Mutations in a nanobody directed at a Hymenobacter DUF5615 family PIN-like protein

The site on this DUF5615 family PIN-like protein from Hymenobacter posed a mixed chemical problem. Aromatic and aliphatic side chains lay among histidines and polar backbone groups across helix, strand and loop, so a binder had to cover nonpolar surface while compensating polar groups for lost water.

Target sequence: MPEFLIDANLPKRLRFWHNESCIFLPDDEWHDSLVWNYAHAHNLTIVTKDGDFEKLALGSGPPVVIILCVGRASRQEMWSILQHWWAAARDASRQPDCRLVRIFPDCIEVVESASLIF

Starting nanobody sequence: QVQLVESGGGLVQAGGSLRLSCAASGSISSNDSMGWYRQAPGKQRELVAAILNEVRIFYADSVKGRFTISRDNAKNTVYLQMNSLKPGDTAVYYCNLIRLEGNDLLSYWGQGTQVTVSS

Folding the sequences together gives this model.
Amino acid sequence: MPEFLIDANLPKRLRFWHNESCIFLPDDEWHDSLVWNYAHAHNLTIVTKDGDFEKLALGSGPPVVIILCVGRASRQEMWSILQHWWAAARDASRQPDCRLVRIFPDCIEVVESASLIF
Amino acid sequence: QVQLVESGGGLVQAGGSLRLSCAASGSISSNDSMGWYRQAPGKQRELVAAILNEVRIFYADSVKGRFTISRDNAKNTVYLQMNSLKPGDTAVYYCNLIRLEGNDLLSYWGQGTQVTVSS
Repeated sequence: MPEFLIDANLPKRLRFWHNESCIFLPDDEWHDSLVWNYAHAHNLTIVTKDGDFEKLALGSGPPVVIILCVGRASRQEMWSILQHWWAAARDASRQPDCRLVRIFPDCIEVVESASLIF
Repeated sequence: QVQLVESGGGLVQAGGSLRLSCAASGSISSNDSMGWYRQAPGKQRELVAAILNEVRIFYADSVKGRFTISRDNAKNTVYLQMNSLKPGDTAVYYCNLIRLEGNDLLSYWGQGTQVTVSS
């Protein structure tokens, strides 16, 4: 069963996507509300560069969001960052309390439901 | 490959009802998502209602309580019952099917059916 819903703007050919039961959004214009509700209905974690999903994850989750916070990185830079951090981000996203994982070039951040009570 | 054919559009007075139908070629799986979008002149296409799986249904806020989406898998058909219609519901209504094929999500669209609500 698929686990991850991959945004069209992310590299599809990365080797770890094949190993992680990933499905891919089409290049065309799904509205954010459809993406969000589809992922929820099918128990998928959204993987994206789109910051609009960050607010949804913090306010309304599930689904969990993994957001790639890499600015104007080239494809090669994104590939390198994902190669380094994907396993940690994936494992964090699987924790029951996780709402959001941010991937930066040099680290990841994990936001859990308990921290949102703050 | 799926083809979608909408029917049931037309002209209706405000407060009236219409039922849209969308017949799909071939079988519809319980894993398929089906829905209705609409586009009014000068506006972007918007999601109206969708059956996302066997349990979860989405409605736009503007249609909650007035519109009901349903599907009949034996007939490969999705319906939109539209009650208490308002002039603001005037639009072309499009049927949509979302199917996972391999690892890719694909969207299939009908040609659209015009709904016109007169005041």

All structures and mutational effects were inferred from computational predictions rather than measured. Numbering is sequential along each chain. Mutations always refer to the binder, and each trial was made on, and compared with, the best design so far (the parent).

Trial 1. The N53M/N103V/D104I/S107M mutant looked, in prediction, like a large step backward. Binder Asn53 in CDR2 and Asn103 in CDR3 had hydrogen-bonded to the target backbone at Ala41 and Cys22, respectively, and binder Asp104 had formed a salt bridge with target Lys12. These links vanished, as did the bond from binder Ser107 to target Trp30, and nonpolar contact apparently did not compensate.

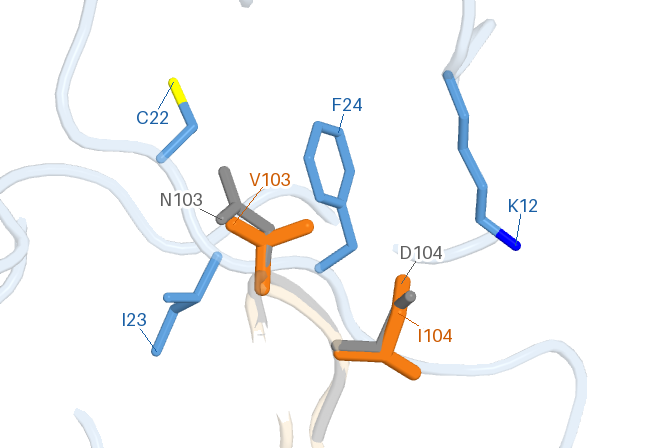
N103V/D104I is shown near target Lys12, Cys22 and Phe24, with old side chains gray, new ones orange and target residues blue. These views use one predicted model apiece and draw its polar contacts as dashes; a bond that most other predictions lack is treated as absent in the text.

Trial 2. If given R56N/I98E, the binder was predicted to bind far less strongly. Binder Arg56 in CDR2 had engaged target His40 and Ala41, while binder Ile98 in CDR3 had rested against target Trp30 and Leu34. The mutant could not be placed reliably, perhaps because a carboxylate suited that nonpolar patch poorly.

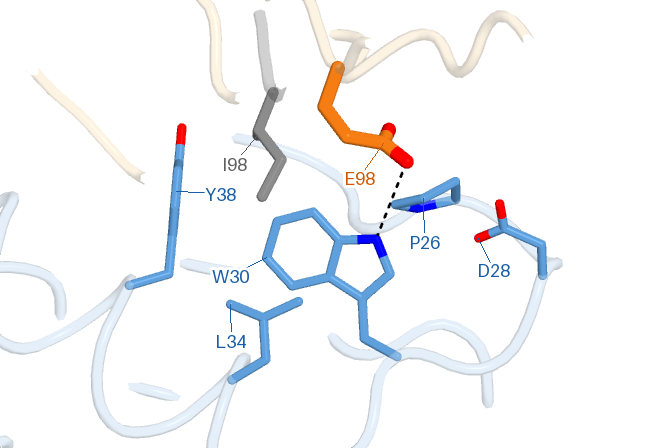
I98E is shown with target Trp30, Leu34 and Tyr38.

Trial 3. S33R/F58L in the binder: a predicted affinity far below the parent's. Binder Ser33 in CDR1 had grazed target Tyr38 and His42, and binder Phe58 in CDR2 had lain against target Asn37. No dependable complex emerged, so crowding by the long arginine remained conjecture.

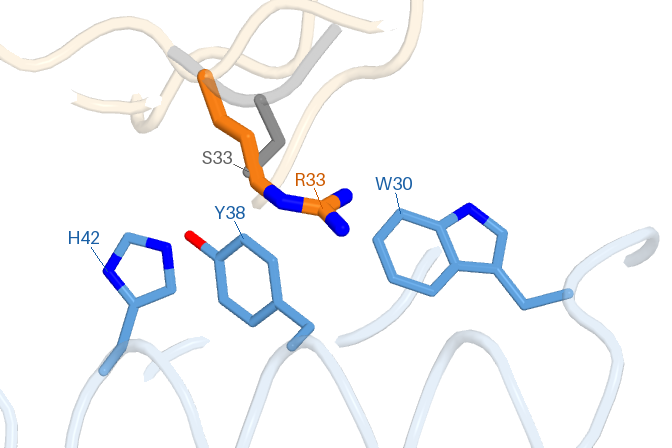
S33R is shown with target Trp30, Tyr38 and His42.

Trial 4. N31R/L52T/I98V/S107E, when placed in the parent, shifted computed binding very unfavorably. Binder Leu52 in CDR2 had covered target Asn37 and Ala41. Shortening both it and binder Ile98 may have loosened contact with the helix, but the binding mode was uncertain and the added charges could also have mattered.

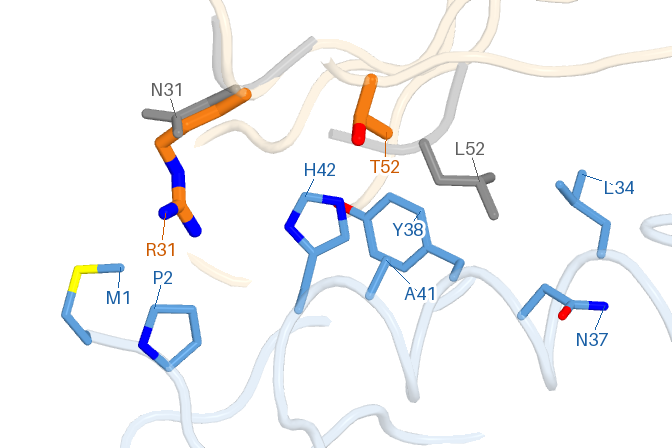
L52T/N31R is overlaid on the parent's pose near target Asn37, Ala41 and His42.

Trial 5. S33D/N103Q was modeled next, and it appeared to enhance binding. Binder Asp33 hydrogen-bonded to target His42, which serine had only brushed. Binder Gln103, a methylene longer than asparagine, kept the bonds to the target backbone at Cys22 and Phe24, added one at Trp17 and touched target His18. Either gain may have outweighed the bonds lost from binder Leu52 and Ser107. This design became the parent.

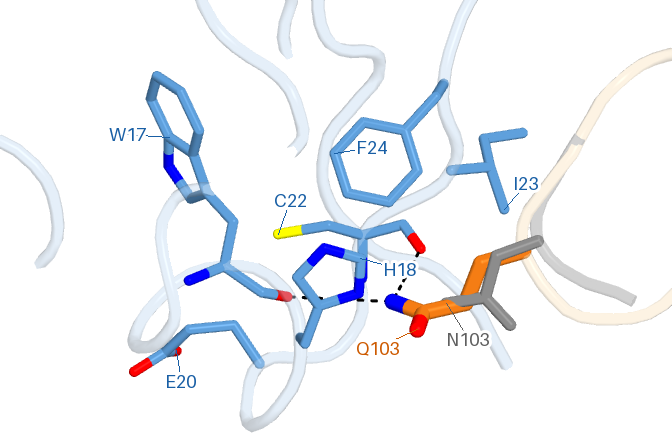
N103Q is shown with target Trp17, His18, Cys22 and Phe24.

Trial 6. With D33N/N53P/F58L/Q103M, predicted binding went down sharply. Binder Asn33 still bonded to target His42, but methionine could not replace glutamine's side-chain bonds to the target backbone, and proline lost the bond to target Ala41. Those polar losses probably contributed.

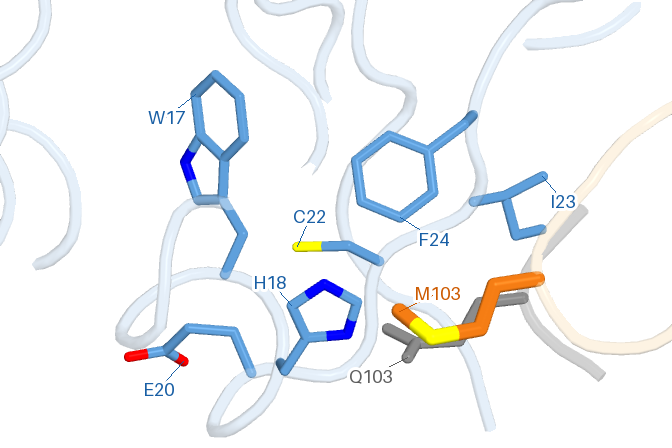
Q103M is shown with target Trp17, His18, Cys22 and Phe24.

Trial 7. The N53T/I98D mutant looked like a major setback in the prediction. It replaced the amide bonded to target Ala41 and put a charge where isoleucine had met target Trp30 and Leu34. Burying aspartate was plausibly costly, although no trustworthy structure confirmed this.

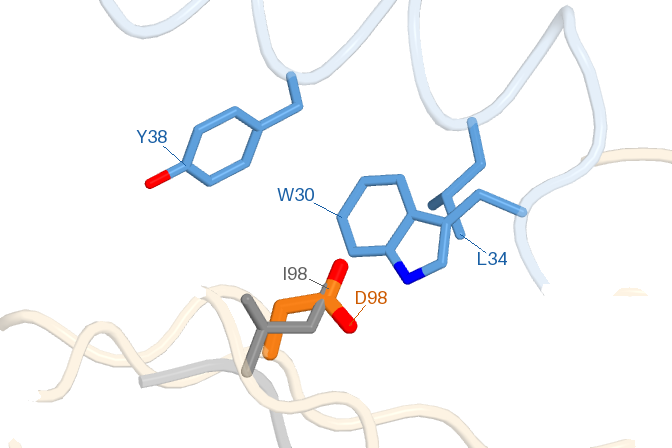
I98D is shown with target Trp30, Leu34 and Tyr38.

Trial 8. If altered by F58L/I98V, the binder was expected to bind less strongly. Binder Leu58 lost contact with target Asn37, and binder Val98 kept target Trp30 but exchanged Leu34 for Tyr38. Binder Leu52 and Asn53 also lost helix contacts, suggesting that the smaller side chains seated CDR2 less well.

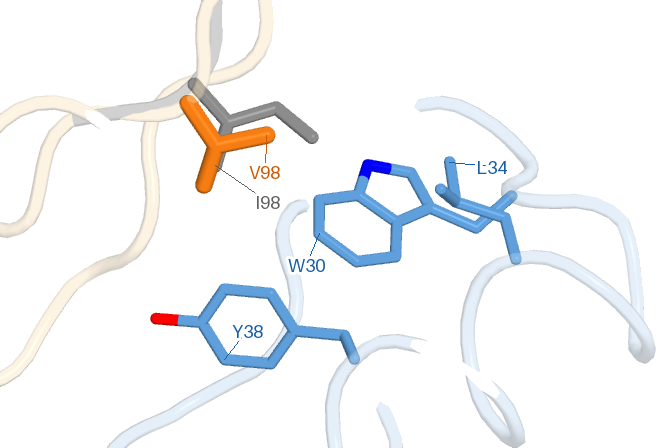
I98V is shown with target Trp30, Leu34 and Tyr38.

Trial 9. F58Y in the binder: likely a better binder than the parent, by prediction. Tyrosine preserved the contact with target Asn37, reached target Ala41 and hydrogen-bonded to that residue's backbone and to target His40. This lone mutation isolated the benefit of a hydroxyl, which presumably suited the polar groups along the helix. It was carried forward.

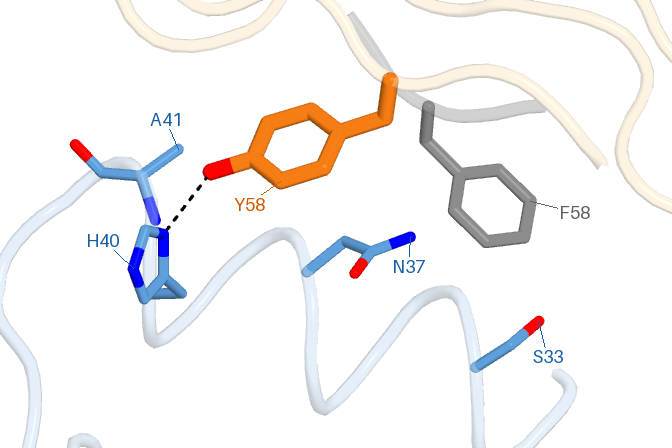
F58Y is shown with target Asn37, His40 and Ala41.

Trial 10. I98S/S107G, when placed in the parent, shifted modeled binding steeply downward. Binder Ile98 had nestled against target Trp30, Leu34 and Tyr38, whereas serine scarcely reached Trp30. Glycine also removed a hydrogen bond to that tryptophan. The hydrophobic patch was probably left poorly covered.

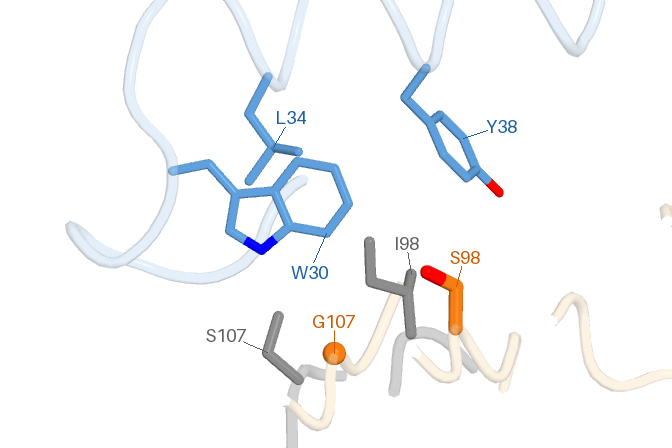
I98S/S107G is shown with target Trp30, Leu34 and Tyr38.

Trial 11. When Y58F/L100I/D104E/S107R was modeled, it appeared to impair binding severely. The nanobody shifted, its residue 100 moved from target Ile23 to Tyr38, and the other mutated residues made no lasting contact. The rearrangement could not be assigned to any one mutation.

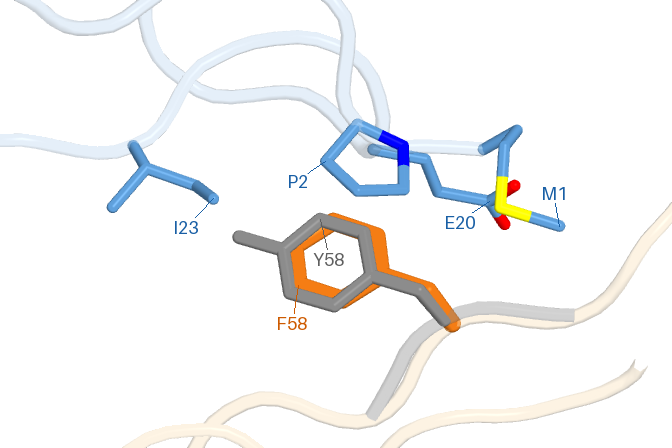
Y58F is shown with target Pro2, Glu20 and Ile23, with the parent overlaid on the new pose.

Trial 12. With V55A/R56F/R99E/L106V, computed binding went up. Binder Phe56 traded arginine's hydrogen bonds to target His40 for contact across target Asn37, His40 and Ala41, while binder Tyr58 lost its hydrogen bonds. The other mutated positions had no persistent target contact before or after, making the new ring the likeliest, though unproven, cause. All four mutations were carried forward.

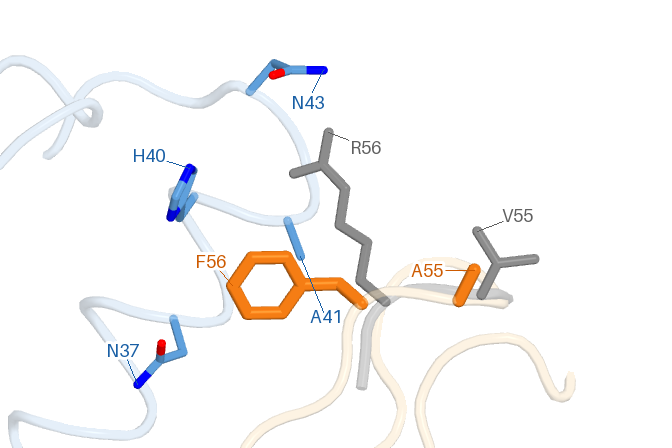
R56F/V55A is shown with target Asn37, His40 and Ala41.

Trial 13. The L52F/N53S/Y58L/Q103P mutant looked like a large predicted loss. Binder Gln103 had by now bonded to the target backbone at Trp17, Asn19 and Cys22, but proline retained only the interactions with target Phe24. Binder Ser53 lacked the bond to target Ala41, so removing these amides was again a plausible cause.

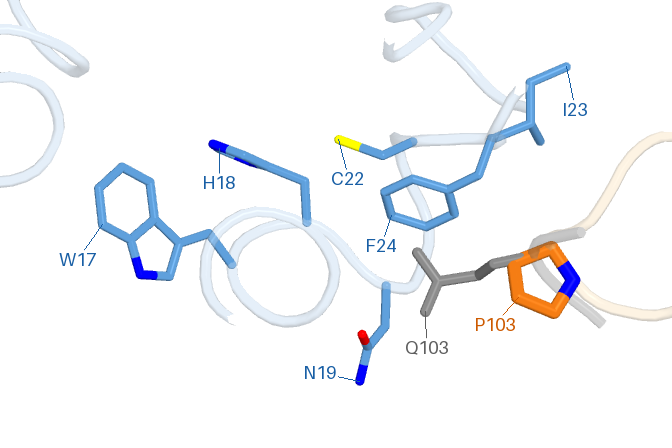
Q103P is shown with target Trp17, Asn19, Cys22 and Phe24.

Trial 14. If given F56R/I98T/L105D/S107G, the binder was predicted to bind much more weakly. Binder Leu105 in CDR3 had contacted target Ile23, Trp30 and Tyr38, sharing a surface with binder Ile98. Making both polar probably disrupted this cluster, although the mutant's placement was unresolved.

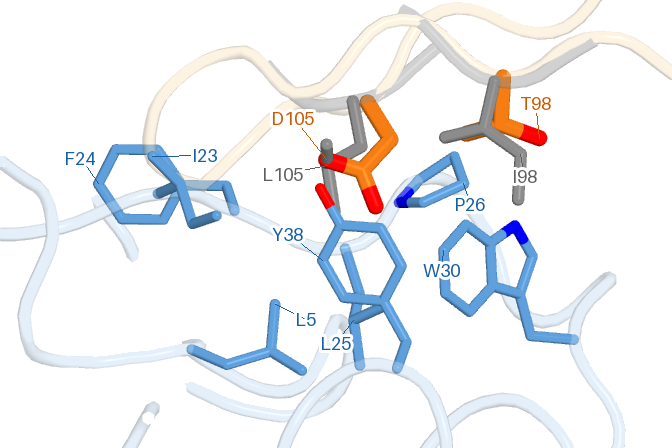
L105D/I98T is overlaid on the parent's pose near target Ile23, Trp30 and Tyr38.

Trial 15. N53P/F56W/Q103R/L105Y in the binder: computed to be far poorer than the parent. The amides bonded to the target backbone were removed, and the side chains facing target His40 and Ile23 were enlarged. Without a credible complex, lost bonding could not be distinguished from crowding.

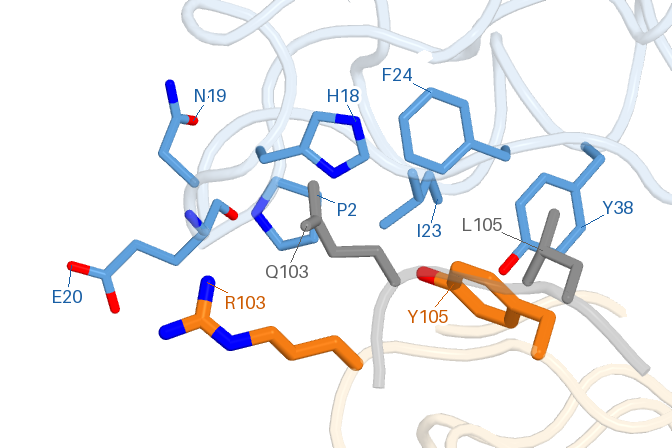
L105Y/Q103R is overlaid on the parent's pose near target His18, Ile23, Phe24 and Tyr38.

Trial 16. D33N/N53Y/D104M/S107R, when introduced into the parent, shifted predicted binding very unfavorably. Binder residues 33 and 53 lost their hydrogen bonds to target His42 and Ala41, and binder Phe56 left target His40 and Ala41. New salt bridges from binder Arg107 and Arg45 to target Asp27 and Glu29, respectively, apparently did not compensate.

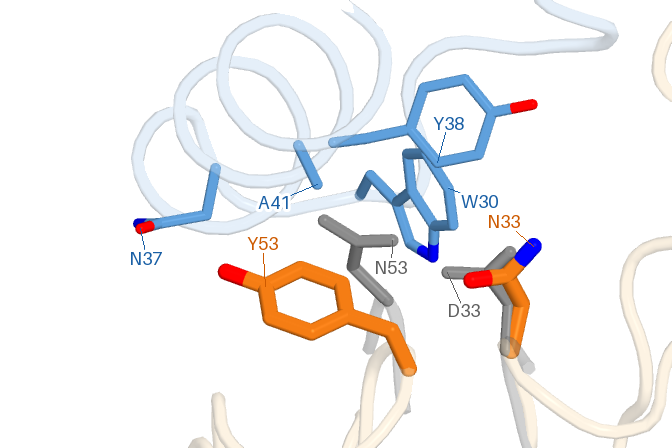
D33N/N53Y is shown with target Trp30, Tyr38 and Ala41, with the parent overlaid on the new pose.

Trial 17. D33N/Y58V was modeled, and it appeared to impair binding greatly. Binder Asp33 had bonded to target His42, and binder Tyr58 had leaned on target Ser33 and Asn37. Losing the charge, the ring or both may have been responsible, but no reliable geometry was obtained.

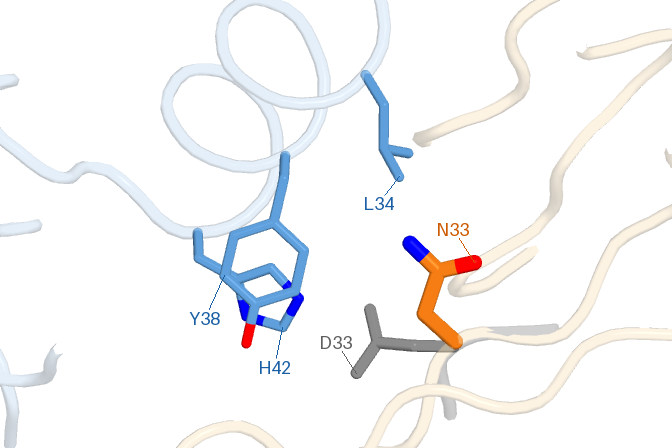
D33N is overlaid on the parent's pose near target Leu34, Tyr38 and His42.

The best design came from trial 12 and carried S33D/V55A/R56F/F58Y/R99E/N103Q/L106V. Its interface was modeled with confidence, and its predicted binding far exceeded that of the starting nanobody.

Final sequence: QVQLVESGGGLVQAGGSLRLSCAASGSISSNDDMGWYRQAPGKQRELVAAILNEAFIYYADSVKGRFTISRDNAKNTVYLQMNSLKPGDTAVYYCNLIELEGQDLVSYWGQGTQVTVSS

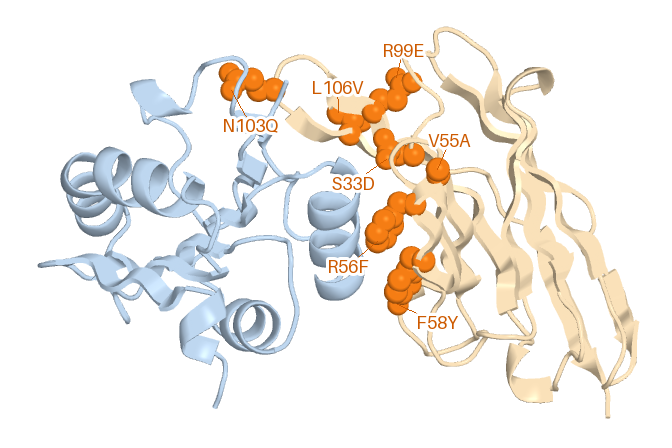
The final complex is shown with the target pale blue, the binder pale orange and side chains that differ from the start as orange spheres.

The predictions favored aliphatic side chains, binder Ile98 and Leu105, over the patch formed by target Ile23, Trp30, Leu34 and Tyr38, flanked by binder Leu47 and Leu100. Along the target helix from Asn37 to Ala41, they favored binder Leu52 with the aromatic Phe56 and Tyr58. The preferred polar anchors were binder Asp33 at target His42, binder Asn53 at the backbone of target Ala41, and binder Gln103, whose side chain reached the backbone of target Trp17, Asn19 and Cys22 while its main chain paired with target Phe24.

The predictions disfavored designs with polar or charged residues at binder position 98, a replaced Leu105, no ring at 58, or no amide at 53 or 103. Only F58Y was tested alone, so the other preferences remained inferences from combined mutations.